# Side-chain changes in a minibinder against a Streptomyces DSBA oxidoreductase

The target is a DSBA oxidoreductase from Streptomyces, or possibly one domain of it. Its binding site is mostly helical, with a short loop, and mixes acidic side chains with exposed hydrophobic ones.

Target sequence: MSDSSSAAPVVLDVWCELECPDCHLALSDVHALRARYGDRLEVRLRHFPLEKHKHAYAAAQAAEEAVVQGKGWPYIEAVLARTAELARSGEPLLIEVAAELGLDAEEFDTALIDGRHLLIVDADQAEGKAIGVTGTPTYVIGDERLDGGKSQEGLRERIEEIADRLLAGQG

The starting design is a 73-residue minibinder that meets this site with its first and third helices.

Starting sequence: NEEYNYRVFKDIDKLLRIFYIYKYGGRYRESGAVAYEIAAILEDFAEYLDENKADAYTVRRAKKLLPFMRRSQ

Predicted structure:
Amino acid sequence: MSDSSSAAPVVLDVWCELECPDCHLALSDVHALRARYGDRLEVRLRHFPLEKHKHAYAAAQAAEEAVVQGKGWPYIEAVLARTAELARSGEPLLIEVAAELGLDAEEFDTALIDGRHLLIVDADQAEGKAIGVTGTPTYVIGDERLDGGKSQEGLRERIEEIADRLLAGQG
Amino acid sequence: NEEYNYRVFKDIDKLLRIFYIYKYGGRYRESGAVAYEIAAILEDFAEYLDENKADAYTVRRAKKLLPFMRRSQ
């Protein structure tokens, strides 16, 4: 009996930062895409902190620490639900969310100070700039870049069209 | 004051990037030298913050980073 190997998932990169209200609005599309494609689609958050958002860099580092502690997406979603609070409070909000999720808040606080995640965030931002990302959210799937920052009408449908084409090409 | 505090931390973040580049590249003499420089900045800055009654969060950040930099020399 021969085994068929499963095809690699289609990757959707979402270039994002956690102080961005448009990235919060994008979560409903991300959830719908995950529900539609299951394991055939991998959604990755790529860091693109915008200079106009004072706490975006700290929030990106916080998201990395949450990934290390095993709750990356729950953390990302919880912070995105509170972008106005992040804008006002900064790092105290980031630590509060970590505590609410049962993460190690002391280690979390240290990770926001000692710079351990700076280079990972830098590398994502540099890659985003190199491929033409200028704002958030920006979606990259296959060889297409889709700007979600100004209008999200029809965006999920376009992503689905590309994903379906790529999955069909895998046979 | 607030502008000065901001500039000091921006400079420290630049040095932390250099520190980690050297550390992850196995350049431990160089990362240690950068850690020494950051610690010296933080020692002066912590004294400044105490004398100027800076907010508790700024003081905590400076004082928490200093021992890490001292251990990293």

All structures and effects on binding described here are computed predictions, not laboratory measurements. Each mutant is made from, and compared with, the best design so far, called the working design.

## 1. Positions 17, 20, 64 and 65

Changing R to Y at position 17, Y to K at 20, K to Y at 64 and L to F at 65 is expected to give a much weaker binder. The mutant cannot be placed reliably on the target. It gives up the salt bridges from binder R17 to target D122 and from binder K64 to target E106 and D109, which plausibly contributes.

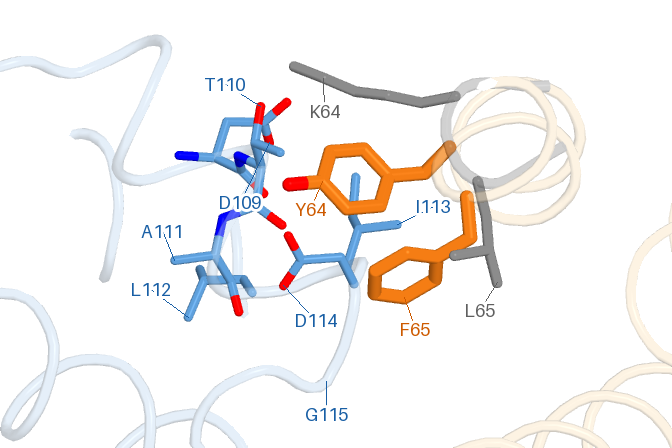
K to Y at 64 and L to F at 65, overlaid on the earlier pose near target D109, T110 and I113, with old side chains gray, new ones orange and target residues blue. Dashes in these pictures mark polar contacts in a single prediction; the text counts only contacts that most of the models share.

## 2. Positions 21 and 65

With I to Q at position 21 and L to D at 65, a far weaker binder is expected. No dependable pose emerges. Binder I21 normally rests against target L119, and binder L65 against target I113 and D114. Polar replacements probably cover these surfaces poorly, and the aspartate may repel target D114.

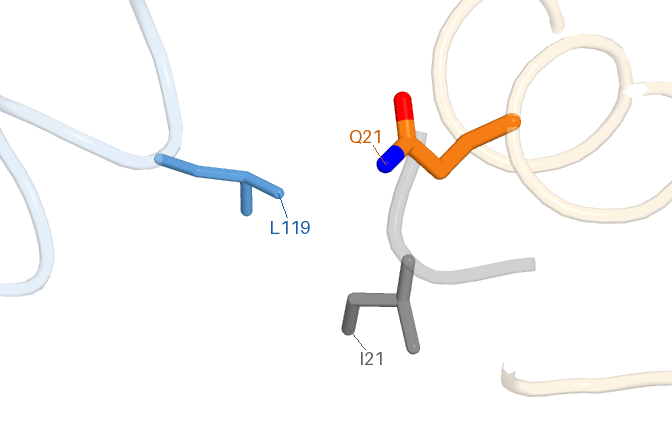
I to Q at 21, overlaid on the earlier pose beside target L119.

## 3. Positions 16 and 17

The mutant carrying L to K at position 16 and R to D at 17 is expected to be a much weaker binder. Its placement is uncertain. The original leucine touches target D114, while the arginine pairs with target D122, so the charge reversal at 17 may turn attraction into repulsion.

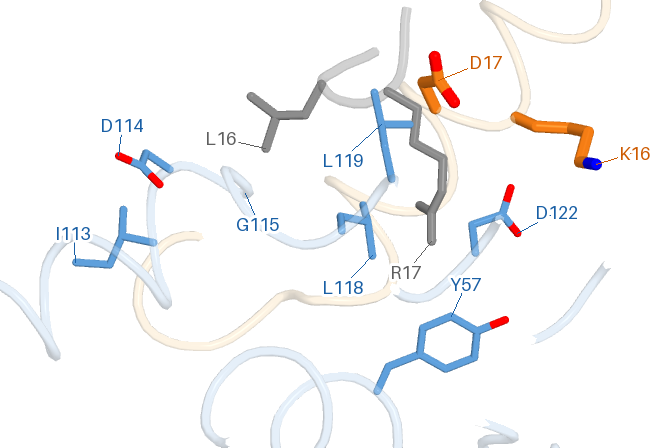
L to K at 16 and R to D at 17, near target D114, L118, L119 and D122.

## 4. Positions 13 and 57

D to N at position 13 and Y to R at 57 are expected to make a far weaker binder, with no well-defined pose. Binder D13 only grazes target L118, whereas binder Y57 lies against target E91 and P92 and hydrogen-bonds to the former. Losing that ring seems the likelier cause, even though arginine could complement the glutamate.

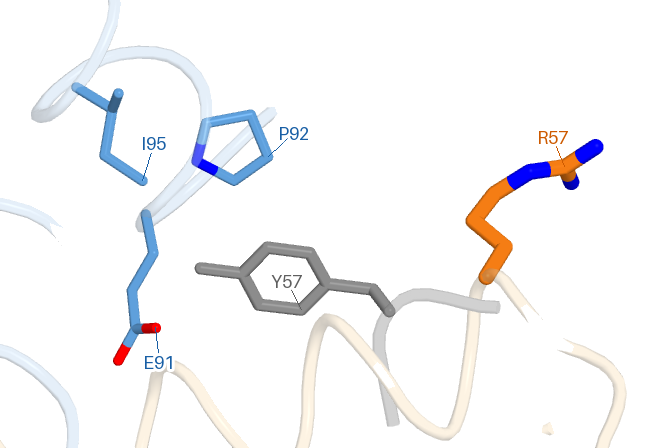
Y to R at 57, overlaid on the earlier pose near target E91, P92 and I95.

## 5. Positions 20, 61, 64 and 68

Combining Y to F at position 20, R to F at 61, K to L at 64 and F to W at 68 is expected to yield a much weaker binder. Its contacts cannot be assigned. Phenylalanine lacks the hydroxyl with which binder Y20 presumably bonds to the backbone of target D114, and leucine cannot form the salt bridges of binder K64. Either loss could matter.

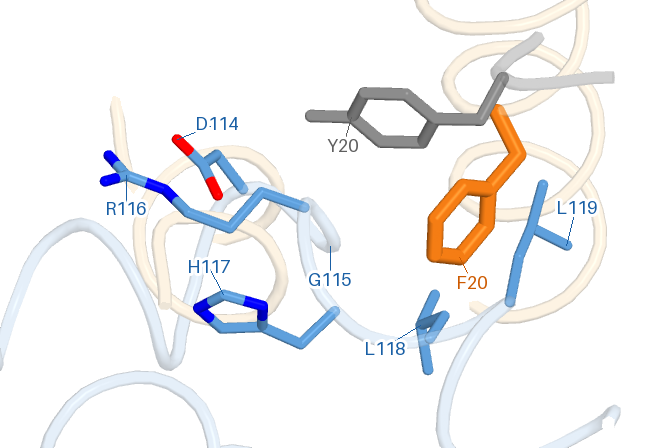
Y to F at 20, overlaid on the earlier pose near target D114 through L119.

## 6. Positions 24 and 53

With Y to N at position 24 and K to H at 53, the mutant is expected to be a stronger binder and becomes the working design. The tyrosine leans on target L119, which the asparagine only brushes, and loop position 53 makes no lasting contact in either form. Binder Y57 also loses touch with target P92. These contacts do not explain the gain.

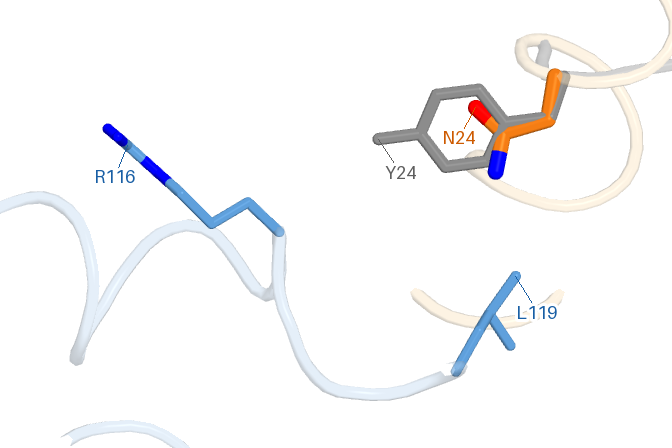
Y to N at 24, beside target R116 and L119.

## 7. Positions 61 and 68

R to F at position 61 together with F to R at 68 is expected to give a weaker binder. Position 61 still touches target I113. Binder R68 gains a salt bridge to target D114 but sits near the like-charged target R116, which may offset it. Binder K64 also loses its hydrogen bond to target T110, and binder R17 its packing against target D122.

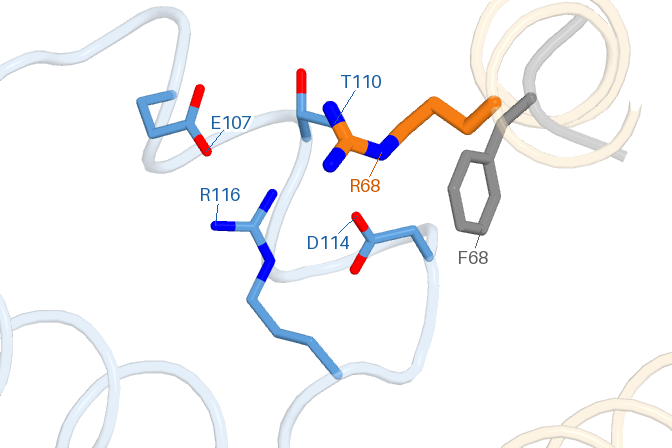
F to R at 68, near target T110, D114 and R116.

## 8. Positions 17 and 20

After R to L at position 17 and Y to L at 20, a much weaker binder is expected. Both leucines still reach target L119, but the salt bridge to target D122 and the hydrogen bond to the target D114 backbone are gone. Hydrophobic contact alone appears insufficient for this part of helix 1.

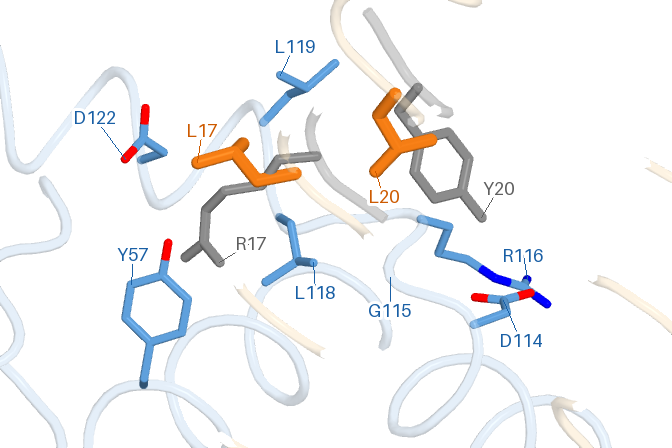
R to L at 17 and Y to L at 20, near target D114, G115, L119 and D122.

## 9. Positions 58 and 60

T to S at position 58 and R to H at 60 are expected to produce a stronger binder, and both are carried forward. Position 58 has no persistent target contact before or after. At 60, a salt bridge to target D109 gives way to a hydrogen bond and packing against the same residue. The compact ring may fit more closely, although its effect is not isolated.

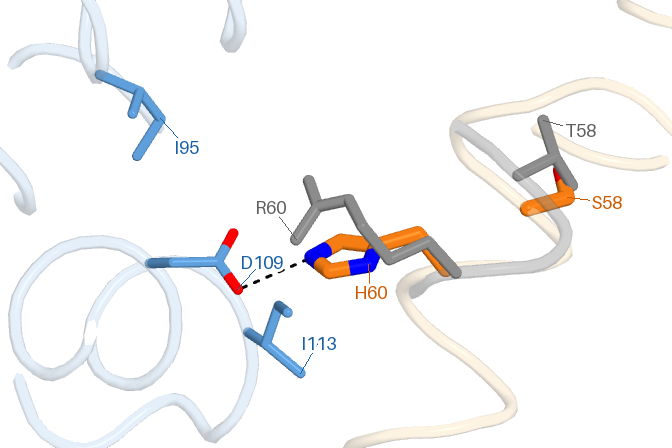
T to S at 58 and R to H at 60, with target I95, D109 and I113.

## 10. Positions 20 and 65

The mutant with Y to H at position 20 and L to Y at 65 is expected to be a far weaker binder. It has no trustworthy pose. Histidine may be too short to reach the target D114 backbone as binder Y20 does, and tyrosine may crowd the space that binder L65 occupies beside target I113.

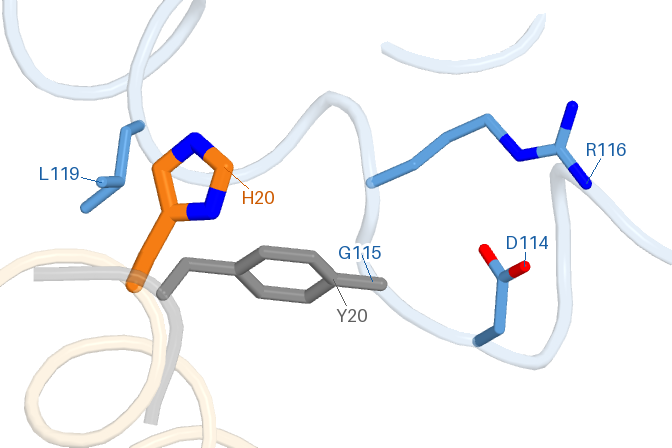
Y to H at 20, overlaid on the earlier pose near target D114, G115, R116 and L119.

## 11. Positions 13, 24, 47 and 57

Changing D to E at position 13, N to D at 24, E to R at 47 and Y to W at 57 is expected to give a stronger binder. All four changes enter the working design. Positions 13 and 24 remain marginal contacts, and 47, on helix 2, makes no steady one.

Binder Y57 touches only target E91. Tryptophan gives up the hydrogen bond there but spreads across target E91, P92, I95, L112 and I113. Covering this largely hydrophobic patch is a plausible source of the gain, though the other changes may share in it.

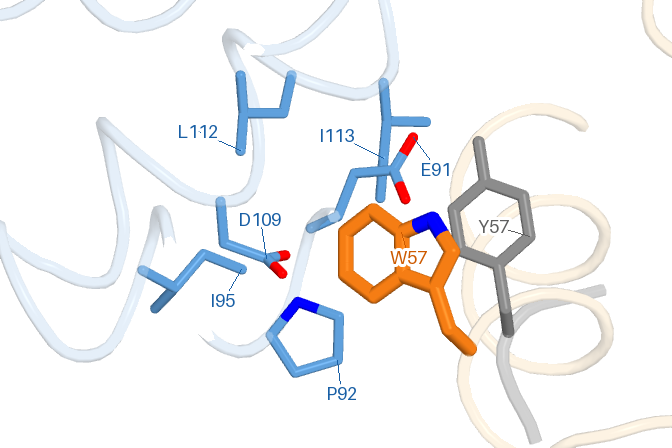
Y to W at 57, with target E91, P92, I95, L112 and I113.

## 12. Positions 61 and 64

With R to A at position 61 and K to N at 64, the expectation is a much weaker binder, and no reliable pose is found. Both original side chains lie against target I113, and the lysine also bonds to target E106, D109 and T110. Short, neutral replacements probably lack the necessary reach and charge.

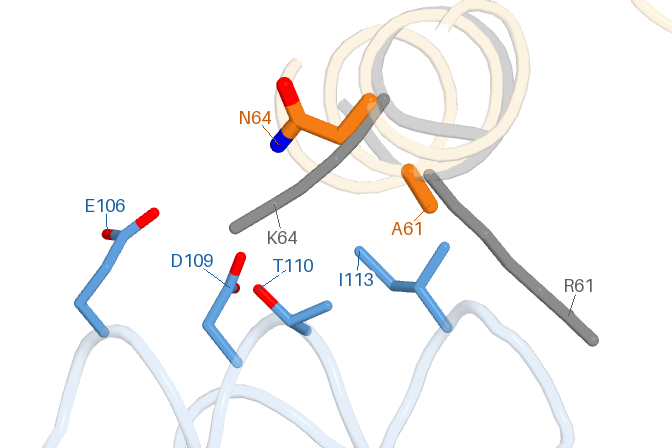
R to A at 61 and K to N at 64, overlaid on the earlier pose near target E106, D109, T110 and I113.

## 13. Positions 57 and 60

W to M at position 57 and H to Y at 60 are expected to make a far weaker binder. Binder Y60 keeps the hydrogen bond to target D109 and adds contact with target I113, but methionine fails to settle on the patch that tryptophan covers. That loss likely outweighs gains elsewhere, including a salt bridge from binder R61 to target E91.

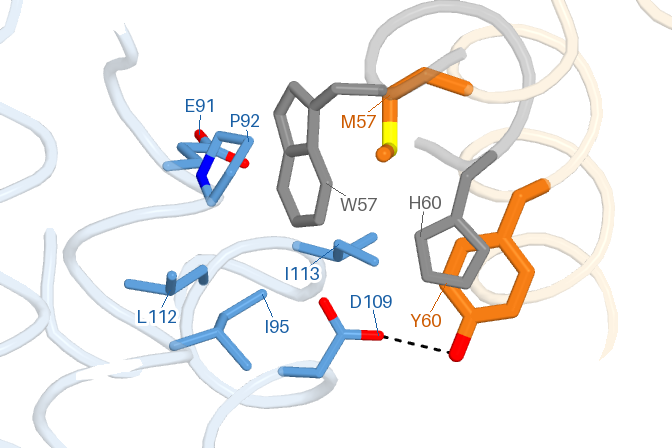
W to M at 57 and H to Y at 60, near target E91, I95, D109 and I113.

## 14. Positions 17 and 61

The mutant bearing R to H at position 17 and R to K at 61 is expected to bind about as well as the working design, which stays unchanged. Binder H17 loses target L118 but still touches target L119 and D122, with a hydrogen bond replacing the salt bridge. Binder K61 preserves the contact with target I113. A polar partner for target D122 may therefore suffice without a full charge.

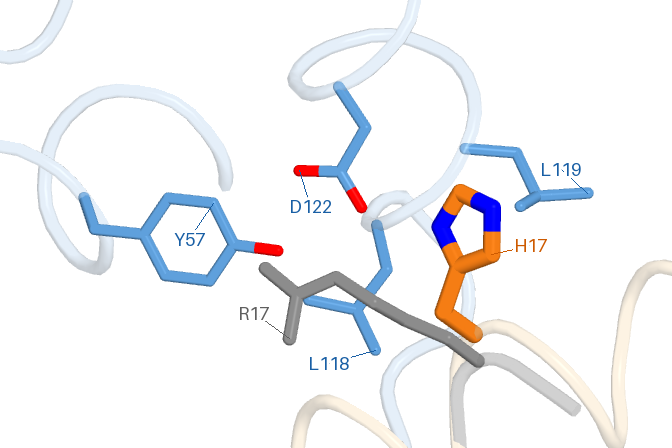
R to H at 17, near target L118, L119 and D122.

## 15. Positions 17, 20, 57 and 68

Together, R to F at position 17, Y to S at 20, W to H at 57 and F to N at 68 are expected to yield a much weaker binder. Its position on the target is unresolved. Shrinking three aromatic side chains while removing the partner of target D122 probably undermines both contact helices.

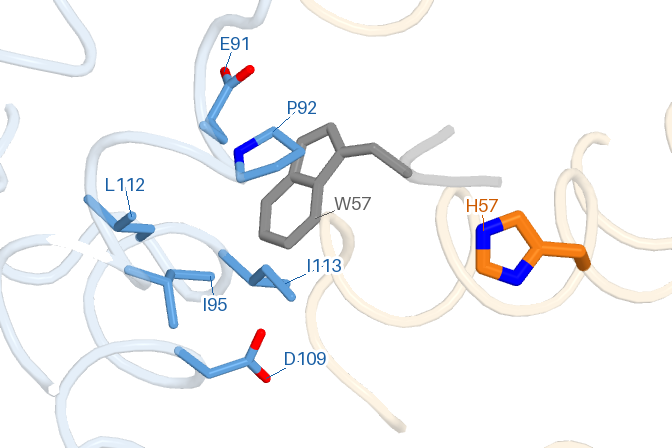
W to H at 57, overlaid on the earlier pose near target E91, P92, I95 and L112.

## 16. Positions 64 and 68

From K to L at position 64 and F to L at 68, a far weaker binder is expected. Binder L64 still touches target D109 and I113 but forms none of the lysine's salt bridges or its hydrogen bond. Binder L68 only skims target D114, where phenylalanine rests firmly, and binder W57 loses target L112. Leucine seems a poor match for this acidic stretch.

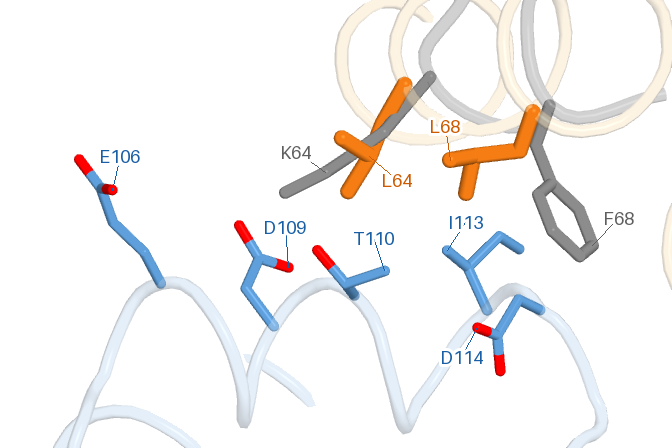
K to L at 64 and F to L at 68, near target E106, D109, T110 and D114.

## What the predictions favor

The best design is mutant 11, which also carries the changes of mutants 6 and 9. It is expected to be a much stronger binder than the start, and its interface is predicted with confidence.

Final sequence: NEEYNYRVFKDIEKLLRIFYIYKDGGRYRESGAVAYEIAAILEDFARYLDENHADAWSVHRAKKLLPFMRRSQ

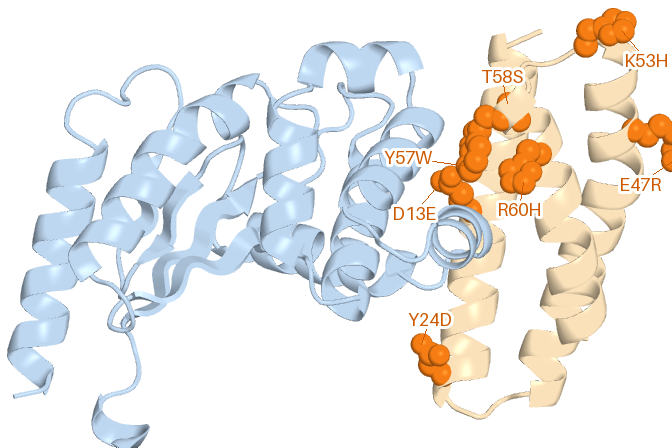
The final complex, with the target pale blue, the binder pale orange and side chains that differ from the start as orange spheres.

Because every mutant combines changes, preferences at single positions are inferences. On binder helix 1, the predictions favor tyrosine at 20 to cover the target loop and bond to the target D114 backbone. They also favor arginine or histidine at 17 to engage target D122, and aliphatic residues at 16 and 21 against target L118 and L119.

On binder helix 3, they favor tryptophan at 57 over the hydrophobic patch, histidine at 60 beside target D109, and lysine at 64 bridging target E106 and D109. Arginine or lysine at 61 and leucine at 65 cover target I113, while phenylalanine at 68 lies against target D114.

The predictions disfavor purely hydrophobic replacements at binder positions 17, 20 and 64, acidic residues at 17 or 65, and smaller or flexible side chains at 57. Aromatic bulk at 65 and a positive charge near target R116 also accompany weaker predicted binding.